Engineer: One arginine stands out among the site's helices, able both to pack and to pair with an acid. It belongs to our target, a phage integrase SAM-like domain-containing protein from Acutalibacter.

The target sequence is MTDKNLFAASVQSKKGRLYAVIQVKEDGKTKPVWRALGLPEGTGKSKVQKAYREVVSKFEIEYAERLVRRGNPAAGLSVFDYLCAYLNRAKSSIQINTYESYHGMIYGKIRRYFEPKAKLTVDTLQPKDIEDFYDSLFADGVTANTVIHYHAIMRRAFSQAFKDGLINANPFDRVDRPKKISSMARITPRTS

The starting two-helix minibinder is MRRPLTPKEFRDVMIMLEVAHLARILKRGGGAQSDTKEYQRKLKKFRKLLKQAIEIAEERRRRQ

A model of the two together, with the target as the first chain:
Amino acid sequence: MTDKNLFAASVQSKKGRLYAVIQVKEDGKTKPVWRALGLPEGTGKSKVQKAYREVVSKFEIEYAERLVRRGNPAAGLSVFDYLCAYLNRAKSSIQINTYESYHGMIYGKIRRYFEPKAKLTVDTLQPKDIEDFYDSLFADGVTANTVIHYHAIMRRAFSQAFKDGLINANPFDRVDRPKKISSMARITPRTS
Amino acid sequence: MRRPLTPKEFRDVMIMLEVAHLARILKRGGGAQSDTKEYQRKLKKFRKLLKQAIEIAEERRRRQ
Repeated sequence: MTDKNLFAASVQSKKGRLYAVIQVKEDGKTKPVWRALGLPEGTGKSKVQKAYREVVSKFEIEYAERLVRRGNPAAGLSVFDYLCAYLNRAKSSIQINTYESYHGMIYGKIRRYFEPKAKLTVDTLQPKDIEDFYDSLFADGVTANTVIHYHAIMRRAFSQAFKDGLINANPFDRVDRPKKISSMARITPRTS
Repeated sequence: MRRPLTPKEFRDVMIMLEVAHLARILKRGGGAQSDTKEYQRKLKKFRKLLKQAIEIAEERRRRQ
């Protein structure tokens, strides 16, 4: 195993117990962070090394989560820019027809609506903003069945943002879905 | 007003997104799965990207 720790770290004993001591830079200063290995002094080298690697990697994961929450540029991306990044990242894992369909929606009506609205960002988008977008699609003559496809891709992208810690809740989960049945029920025409 | 991301800004975003994704995967797959070749490969990639993410965050802080 040729793992190299991101942070300088060592194993130290304190009161008969073993710790990983991890050197972390914060605001230009290096400070030690102590994490228990859960093992007594004198434990065999192989067991100590295994616990050490696990503790250090767990710390690195926790550090990454805090870093993303505090300074992730993706959380401050406009909705359109985020959807472009999402599609680019998904490209290698989806079928070409699916990619082309997503690309058409993102670079078509999503772009037209959201690119001028750069102040609407991943972490500021609200359910009302989403409802306004759907209203704009209906005003353009887009059918409810098609709006459902826009809802699905955007909800999926923001579900990924939620999973990645960029937002605390997916705003698309707080919006009434467009109707699932074909077209809206016909009502008295506005021919008056 | 719209502003396209510079190529550097786009790469920084992609790095941060991948770090967030890998952190979640590695957190869920700890314990017994941490010994697998697949987990260790992801951990290696995660560490490389996390180093870059730290540099990105430090760079942004200095510009503030």

Analyst: That is the target's Arg89, which meets the binder's first helix. Every structure and binding effect we discuss is computed, not measured.

Engineer: What does p.His21Tyr do to the binder?

Analyst: It comes out ahead in the prediction and becomes the parent for the next variant. In the first helix, His21 only grazes the target's Arg89, Gln160 and Asp164, whereas Tyr21 packs against Arg89. The larger ring plausibly offers that long side chain a better surface, although the binder's Leu17 loses its own Arg89 contact.

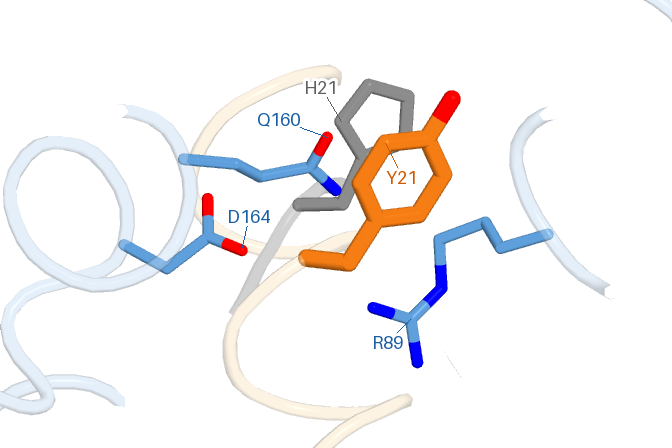
The p.His21Tyr mutation near Arg89, Gln160 and Asp164, with the old side chain gray, the new one orange and target residues blue. Each close-up shows one of several predicted models, with close polar atoms joined by dashes; the text follows the consensus of the predictions, so the two can differ.

Engineer: What about p.Met14Gln + p.Lys42Asn?

Analyst: This variant is predicted to bind better, so both mutations carry forward. Met14 lies against the target's Leu77 and Ala85. Gln14 keeps Ala85 and adds packing and a hydrogen bond with Asn88, a natural partner for an amide. Position 42, in the second helix, makes no lasting contact either way. Gln14 is the likelier contributor, but is not isolated. Meanwhile, Tyr21 shifts from the target's Arg89 to Asp164.

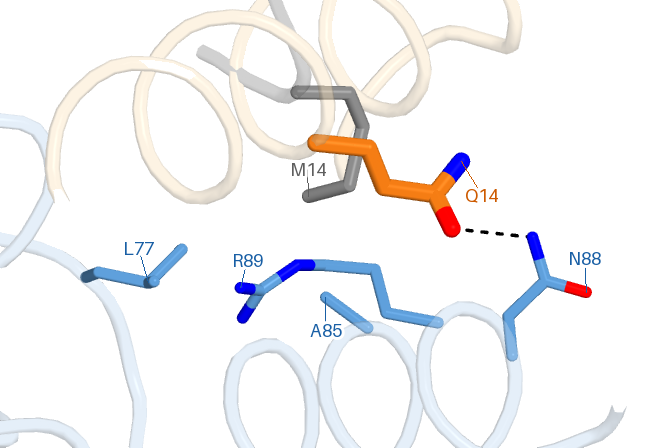
The p.Met14Gln mutation with target residues Leu77, Ala85, Asn88 and Arg89.

Engineer: And p.Met16Tyr + p.Ala23Tyr + p.Arg24Gln + p.Arg61Asn?

Analyst: It falls far behind in the prediction. Tyr16 trades the target's Val68 for Asn72 while keeping Pro73, and Tyr23 gains packing on Ala64, Glu65 and Val68. However, replacing Arg24 and Arg61 removes salt bridges to the target's Asp164 and Asp27. Lost charge pairs or crowding by the rings could be responsible.

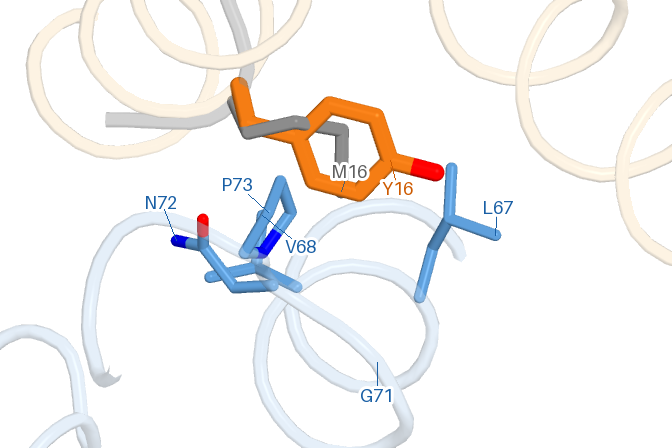
The p.Met16Tyr mutation beside the target's Val68, Asn72 and Pro73.

Engineer: How does p.Gln14Asn + p.Glu18Asp + p.Arg47Tyr + p.Lys51Ile fare?

Analyst: By the model, it is much less likely to bind. The shorter Asn14 hydrogen-bonds to the target's Arg89 instead of Asn88, while Asp18 preserves the Arg89 salt bridge. In the second helix, Tyr47 packs along the target's N-terminal loop and hydrogen-bonds to Glu60, but cannot reproduce Arg47's salt bridge there. Ile51 touches the target's Leu6, as lysine does. The changes at 14 and 47 are both suspects.

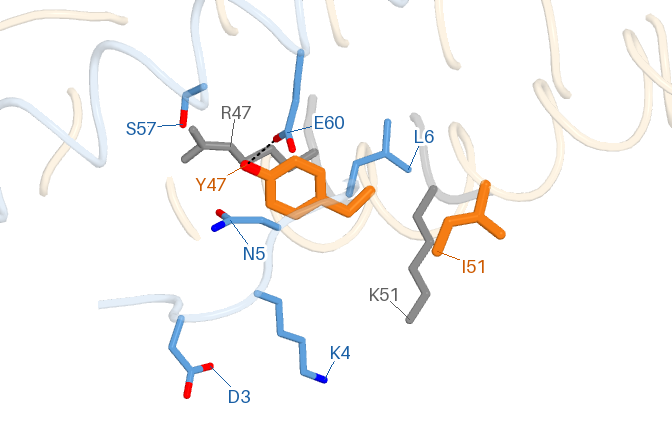
The p.Arg47Tyr and p.Lys51Ile mutations near target residues Lys4, Asn5, Leu6 and Glu60.

Engineer: What happens with p.Phe10Lys + p.Ala20Glu + p.Lys44Ser + p.Arg61His?

Analyst: Predicted binding is far worse. Lys10 gains a salt bridge to the target's Asp81 but abandons the phenyl ring's packing on Cys84 and Ala85. Ala20 sits against the target's hydrophobic Val68 and Leu166, and glutamate there brings a negative charge close to Asp164. His61 loses the bridge to the target's Asp27, and Ser44 only brushes Asp3. Lost packing and repulsion may both contribute.

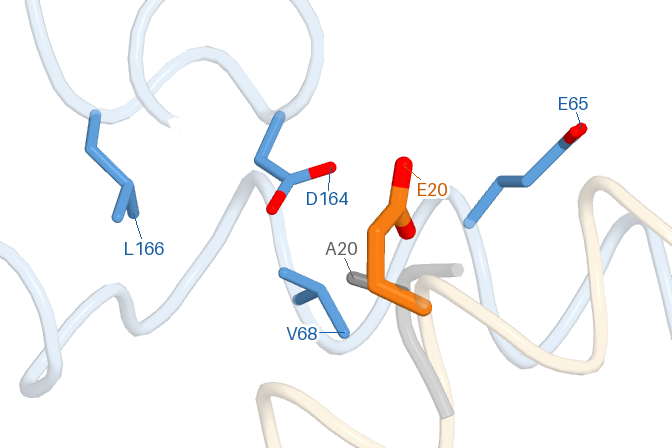
The p.Ala20Glu mutation among the target's Val68, Asp164 and Leu166.

Engineer: What does p.Phe46Leu do alone?

Analyst: It comes out about level in the prediction, so the parent stays. Phe46, in the second helix, covers the target's Glu60, Ile61 and Ala64. Leucine keeps the latter two, suggesting that this hydrophobic patch needs no aromatic ring.

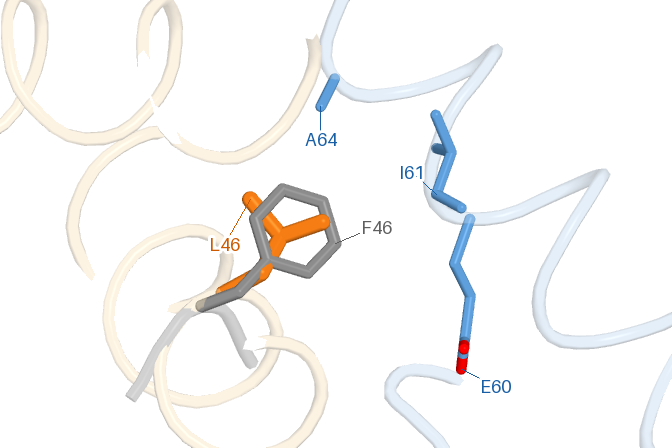
The p.Phe46Leu mutation facing target residues Glu60, Ile61 and Ala64.

Engineer: And p.Gly29Ala + p.Gly31Ser + p.Phe46Leu + p.Ala57Asp?

Analyst: This combination is predicted to bind better and becomes the parent. Ala57 hardly reaches the target's Leu67, whereas Asp57 packs against it and forms a salt bridge with Arg70. In the connecting loop, Ser31 gains contact with the target's Glu54. Ala29 makes no steady contact, though alanine generally suits a helix better than glycine. Leu46 packs as it does alone, where it is neutral, so the gain probably involves the other mutations.

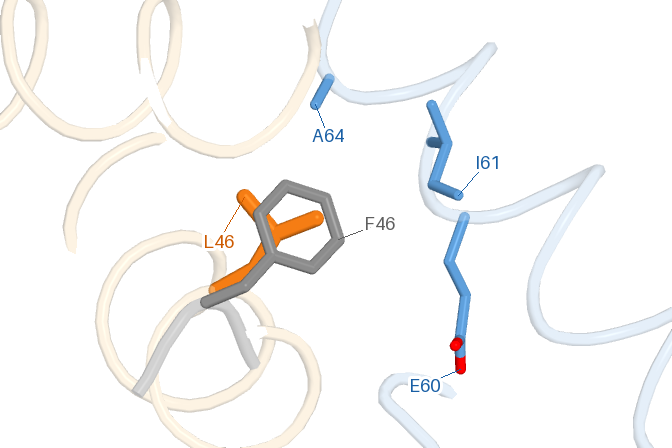
The p.Phe46Leu mutation in this combination, beside the target's Glu60, Ile61 and Ala64.

Engineer: Where does p.Val13Trp land?

Analyst: Behind the parent in the prediction. Val13, in the first helix, rests on the target's Leu77, and tryptophan additionally reaches Pro73, Ala74, Tyr82 and Ala85. Yet the binder's Arg2, Leu5 and Phe10 lose contacts with the target's Gly76, Asp81 and Cys84, respectively. The bulky ring may gain its contacts by displacing its neighbors.

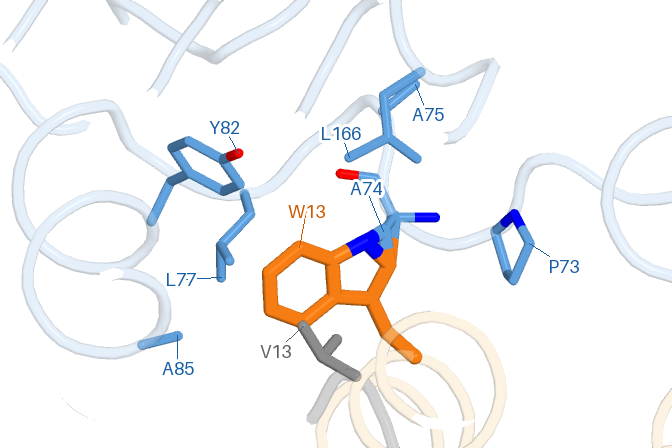
The p.Val13Trp mutation among target residues Pro73, Ala74, Leu77, Tyr82 and Ala85.

Engineer: How about p.Glu18Lys + p.Leu26Ile?

Analyst: The pair is far less likely to bind, by the model. Glu18 forms a salt bridge with the target's Arg89, while Lys18 finds no stable partner. Ile26 retains leucine's packing on the target's Ile61. The charge reversal beside an arginine is the more plausible cause, though it is not tested separately.

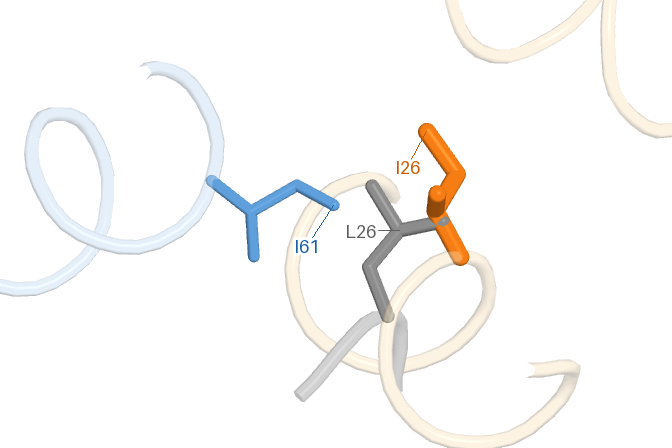
The p.Leu26Ile mutation next to the target's Ile61.

Engineer: What does p.Phe10Gln give?

Analyst: This one mutation is predicted to bind far worse. Glutamine holds none of Phe10's packing on the target's Cys84 and Ala85, and the binder's Gln14 loses its hydrogen bond to Asn88. The ring seems to anchor this end of the first helix, which also fits the earlier Lys10 variant.

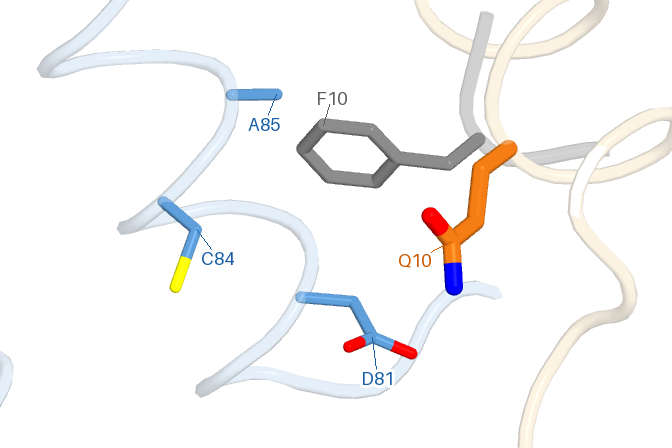
The p.Phe10Gln mutation with target residues Asp81, Cys84 and Ala85.

Engineer: And p.Lys44Glu + p.Leu46Met?

Analyst: Predicted binding is essentially unchanged, and neither is kept. Glu44 gives up only a marginal contact with the target's Asp3. Met46 stays on the target's Ile61 and trades Ala64 for Glu60, again suggesting that several hydrophobic shapes fit here.

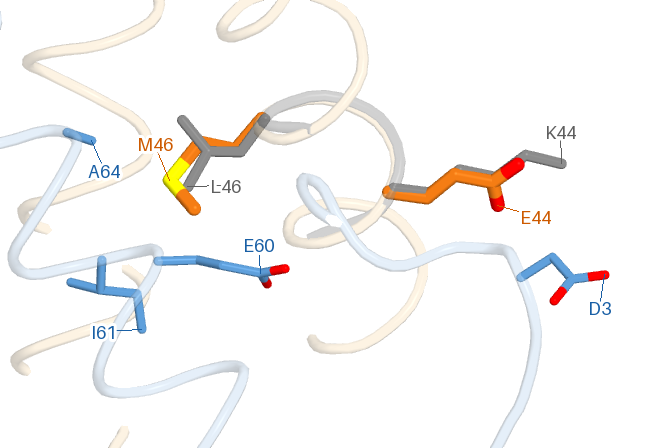
The p.Leu46Met and p.Lys44Glu mutations near the target's Asp3, Glu60, Ile61 and Ala64.

Engineer: What follows from p.Arg60Leu?

Analyst: It comes out far behind in the prediction. Late in the second helix, Arg60 hydrogen-bonds to the backbone of the target's Arg70 and packs on Gly71. Leucine touches Pro73 instead, and its side chain cannot donate that bond. Packing by the binder's Met16 and Leu17 also shifts. The backbone bond apparently outweighs the proximity of two positive charges.

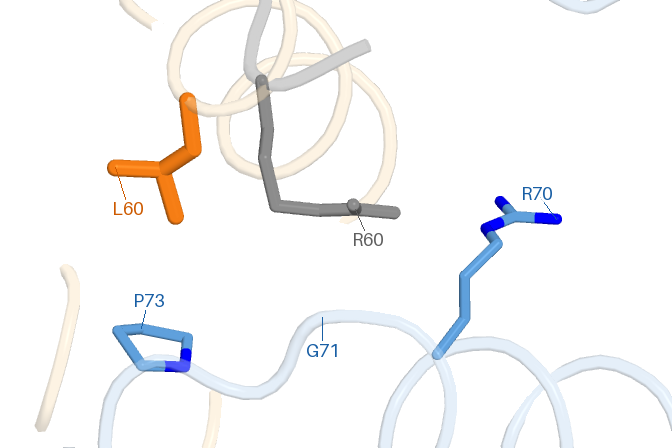
The p.Arg60Leu mutation beside target residues Arg70, Gly71 and Pro73.

Engineer: What about p.Gln14Leu + p.Ser34Tyr + p.Arg60Gln + p.Arg61Glu?

Analyst: The model makes binding much less likely. Leu14 keeps glutamine's packing but loses the hydrogen bond to the target's Asn88. Gln60 loses the bond to the target's Arg70 backbone, and Glu61 turns the salt bridge with Asp27 into a like-charge encounter. In the loop, Tyr34 adds packing on the target's Arg53 and Glu54, which seems insufficient compensation.

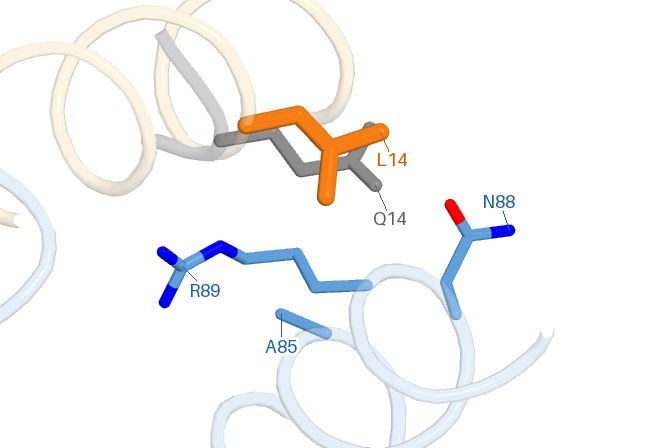
The p.Gln14Leu mutation against the target's Ala85, Asn88 and Arg89.

Engineer: And p.Lys44Leu?

Analyst: It is predicted to bind about as well as the parent, which stays. Both side chains merely skim the target's Asp3, so this second-helix position probably contributes little.

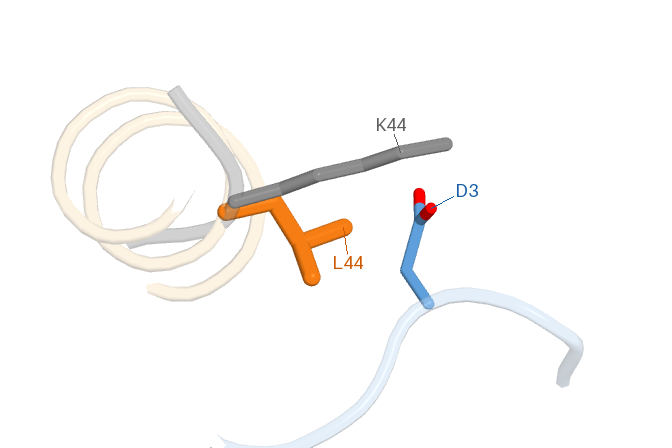
The p.Lys44Leu mutation near the target's Asp3.

Engineer: How does p.Leu43Met + p.Arg47Glu + p.Ala53Asn + p.Asp57Pro fare?

Analyst: It falls far behind in the prediction, with no reliable placement on the target, so new contacts cannot be read. In the parent, Leu43 packs on the target's Ser57, Ala53 grazes Leu67, and Arg47 and Asp57 pair with the target's Glu60 and Arg70. Glu47 would oppose Glu60, and Pro57 would remove a bridge and could disrupt the helix.

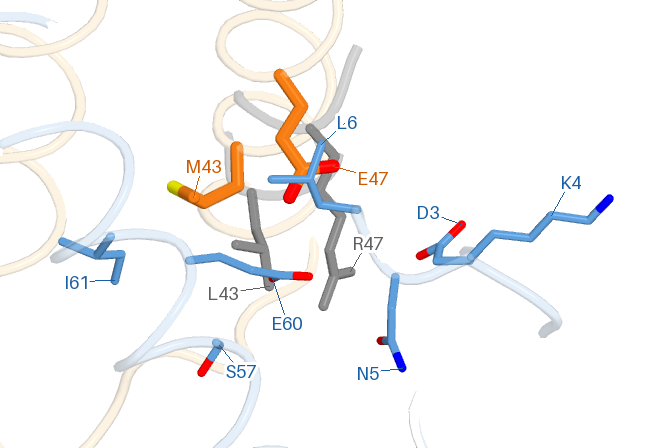
The p.Arg47Glu and p.Leu43Met mutations, laid onto the parent's pose, near target residues Asn5, Ser57 and Glu60.

Engineer: Which design is best overall?

Analyst: The one carrying p.Met14Gln + p.His21Tyr + p.Gly29Ala + p.Gly31Ser + p.Lys42Asn + p.Phe46Leu + p.Ala57Asp. It is predicted to bind far better than the start, with a confidently modelled interface.

Its sequence is MRRPLTPKEFRDVQIMLEVAYLARILKRAGSAQSDTKEYQRNLKKLRKLLKQAIEIDEERRRRQ

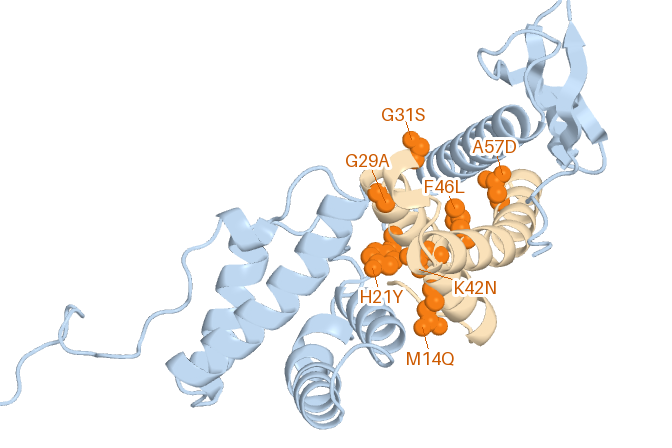
The final complex, with the target pale blue, the binder pale orange and side chains that differ from the start as orange spheres.

Engineer: So what does this target want from a binder?

Analyst: The predictions favor hydrophobic anchors surrounded by matched polar groups. Single mutations support the binder's Phe10 over the target's Cys84 and Ala85, a compact Val13 on Leu77, Tyr21 near Arg89 and Asp164, and Arg60 bonding to the Arg70 backbone.

With less certainty, since they come from combined mutations, they favor Gln14 facing the target's Asn88, a small residue at 20, acids at 18 and 57 for the target's Arg89 and Arg70, and arginines at 24, 47 and 61 for its Asp164, Glu60 and Asp27. Position 46 accepts phenylalanine, leucine or methionine, and 44 is tolerant.

By these predictions, avoid polar replacements for Phe10, tryptophan at 13, losing Arg60, reversing paired charges and, probably, proline within the second helix.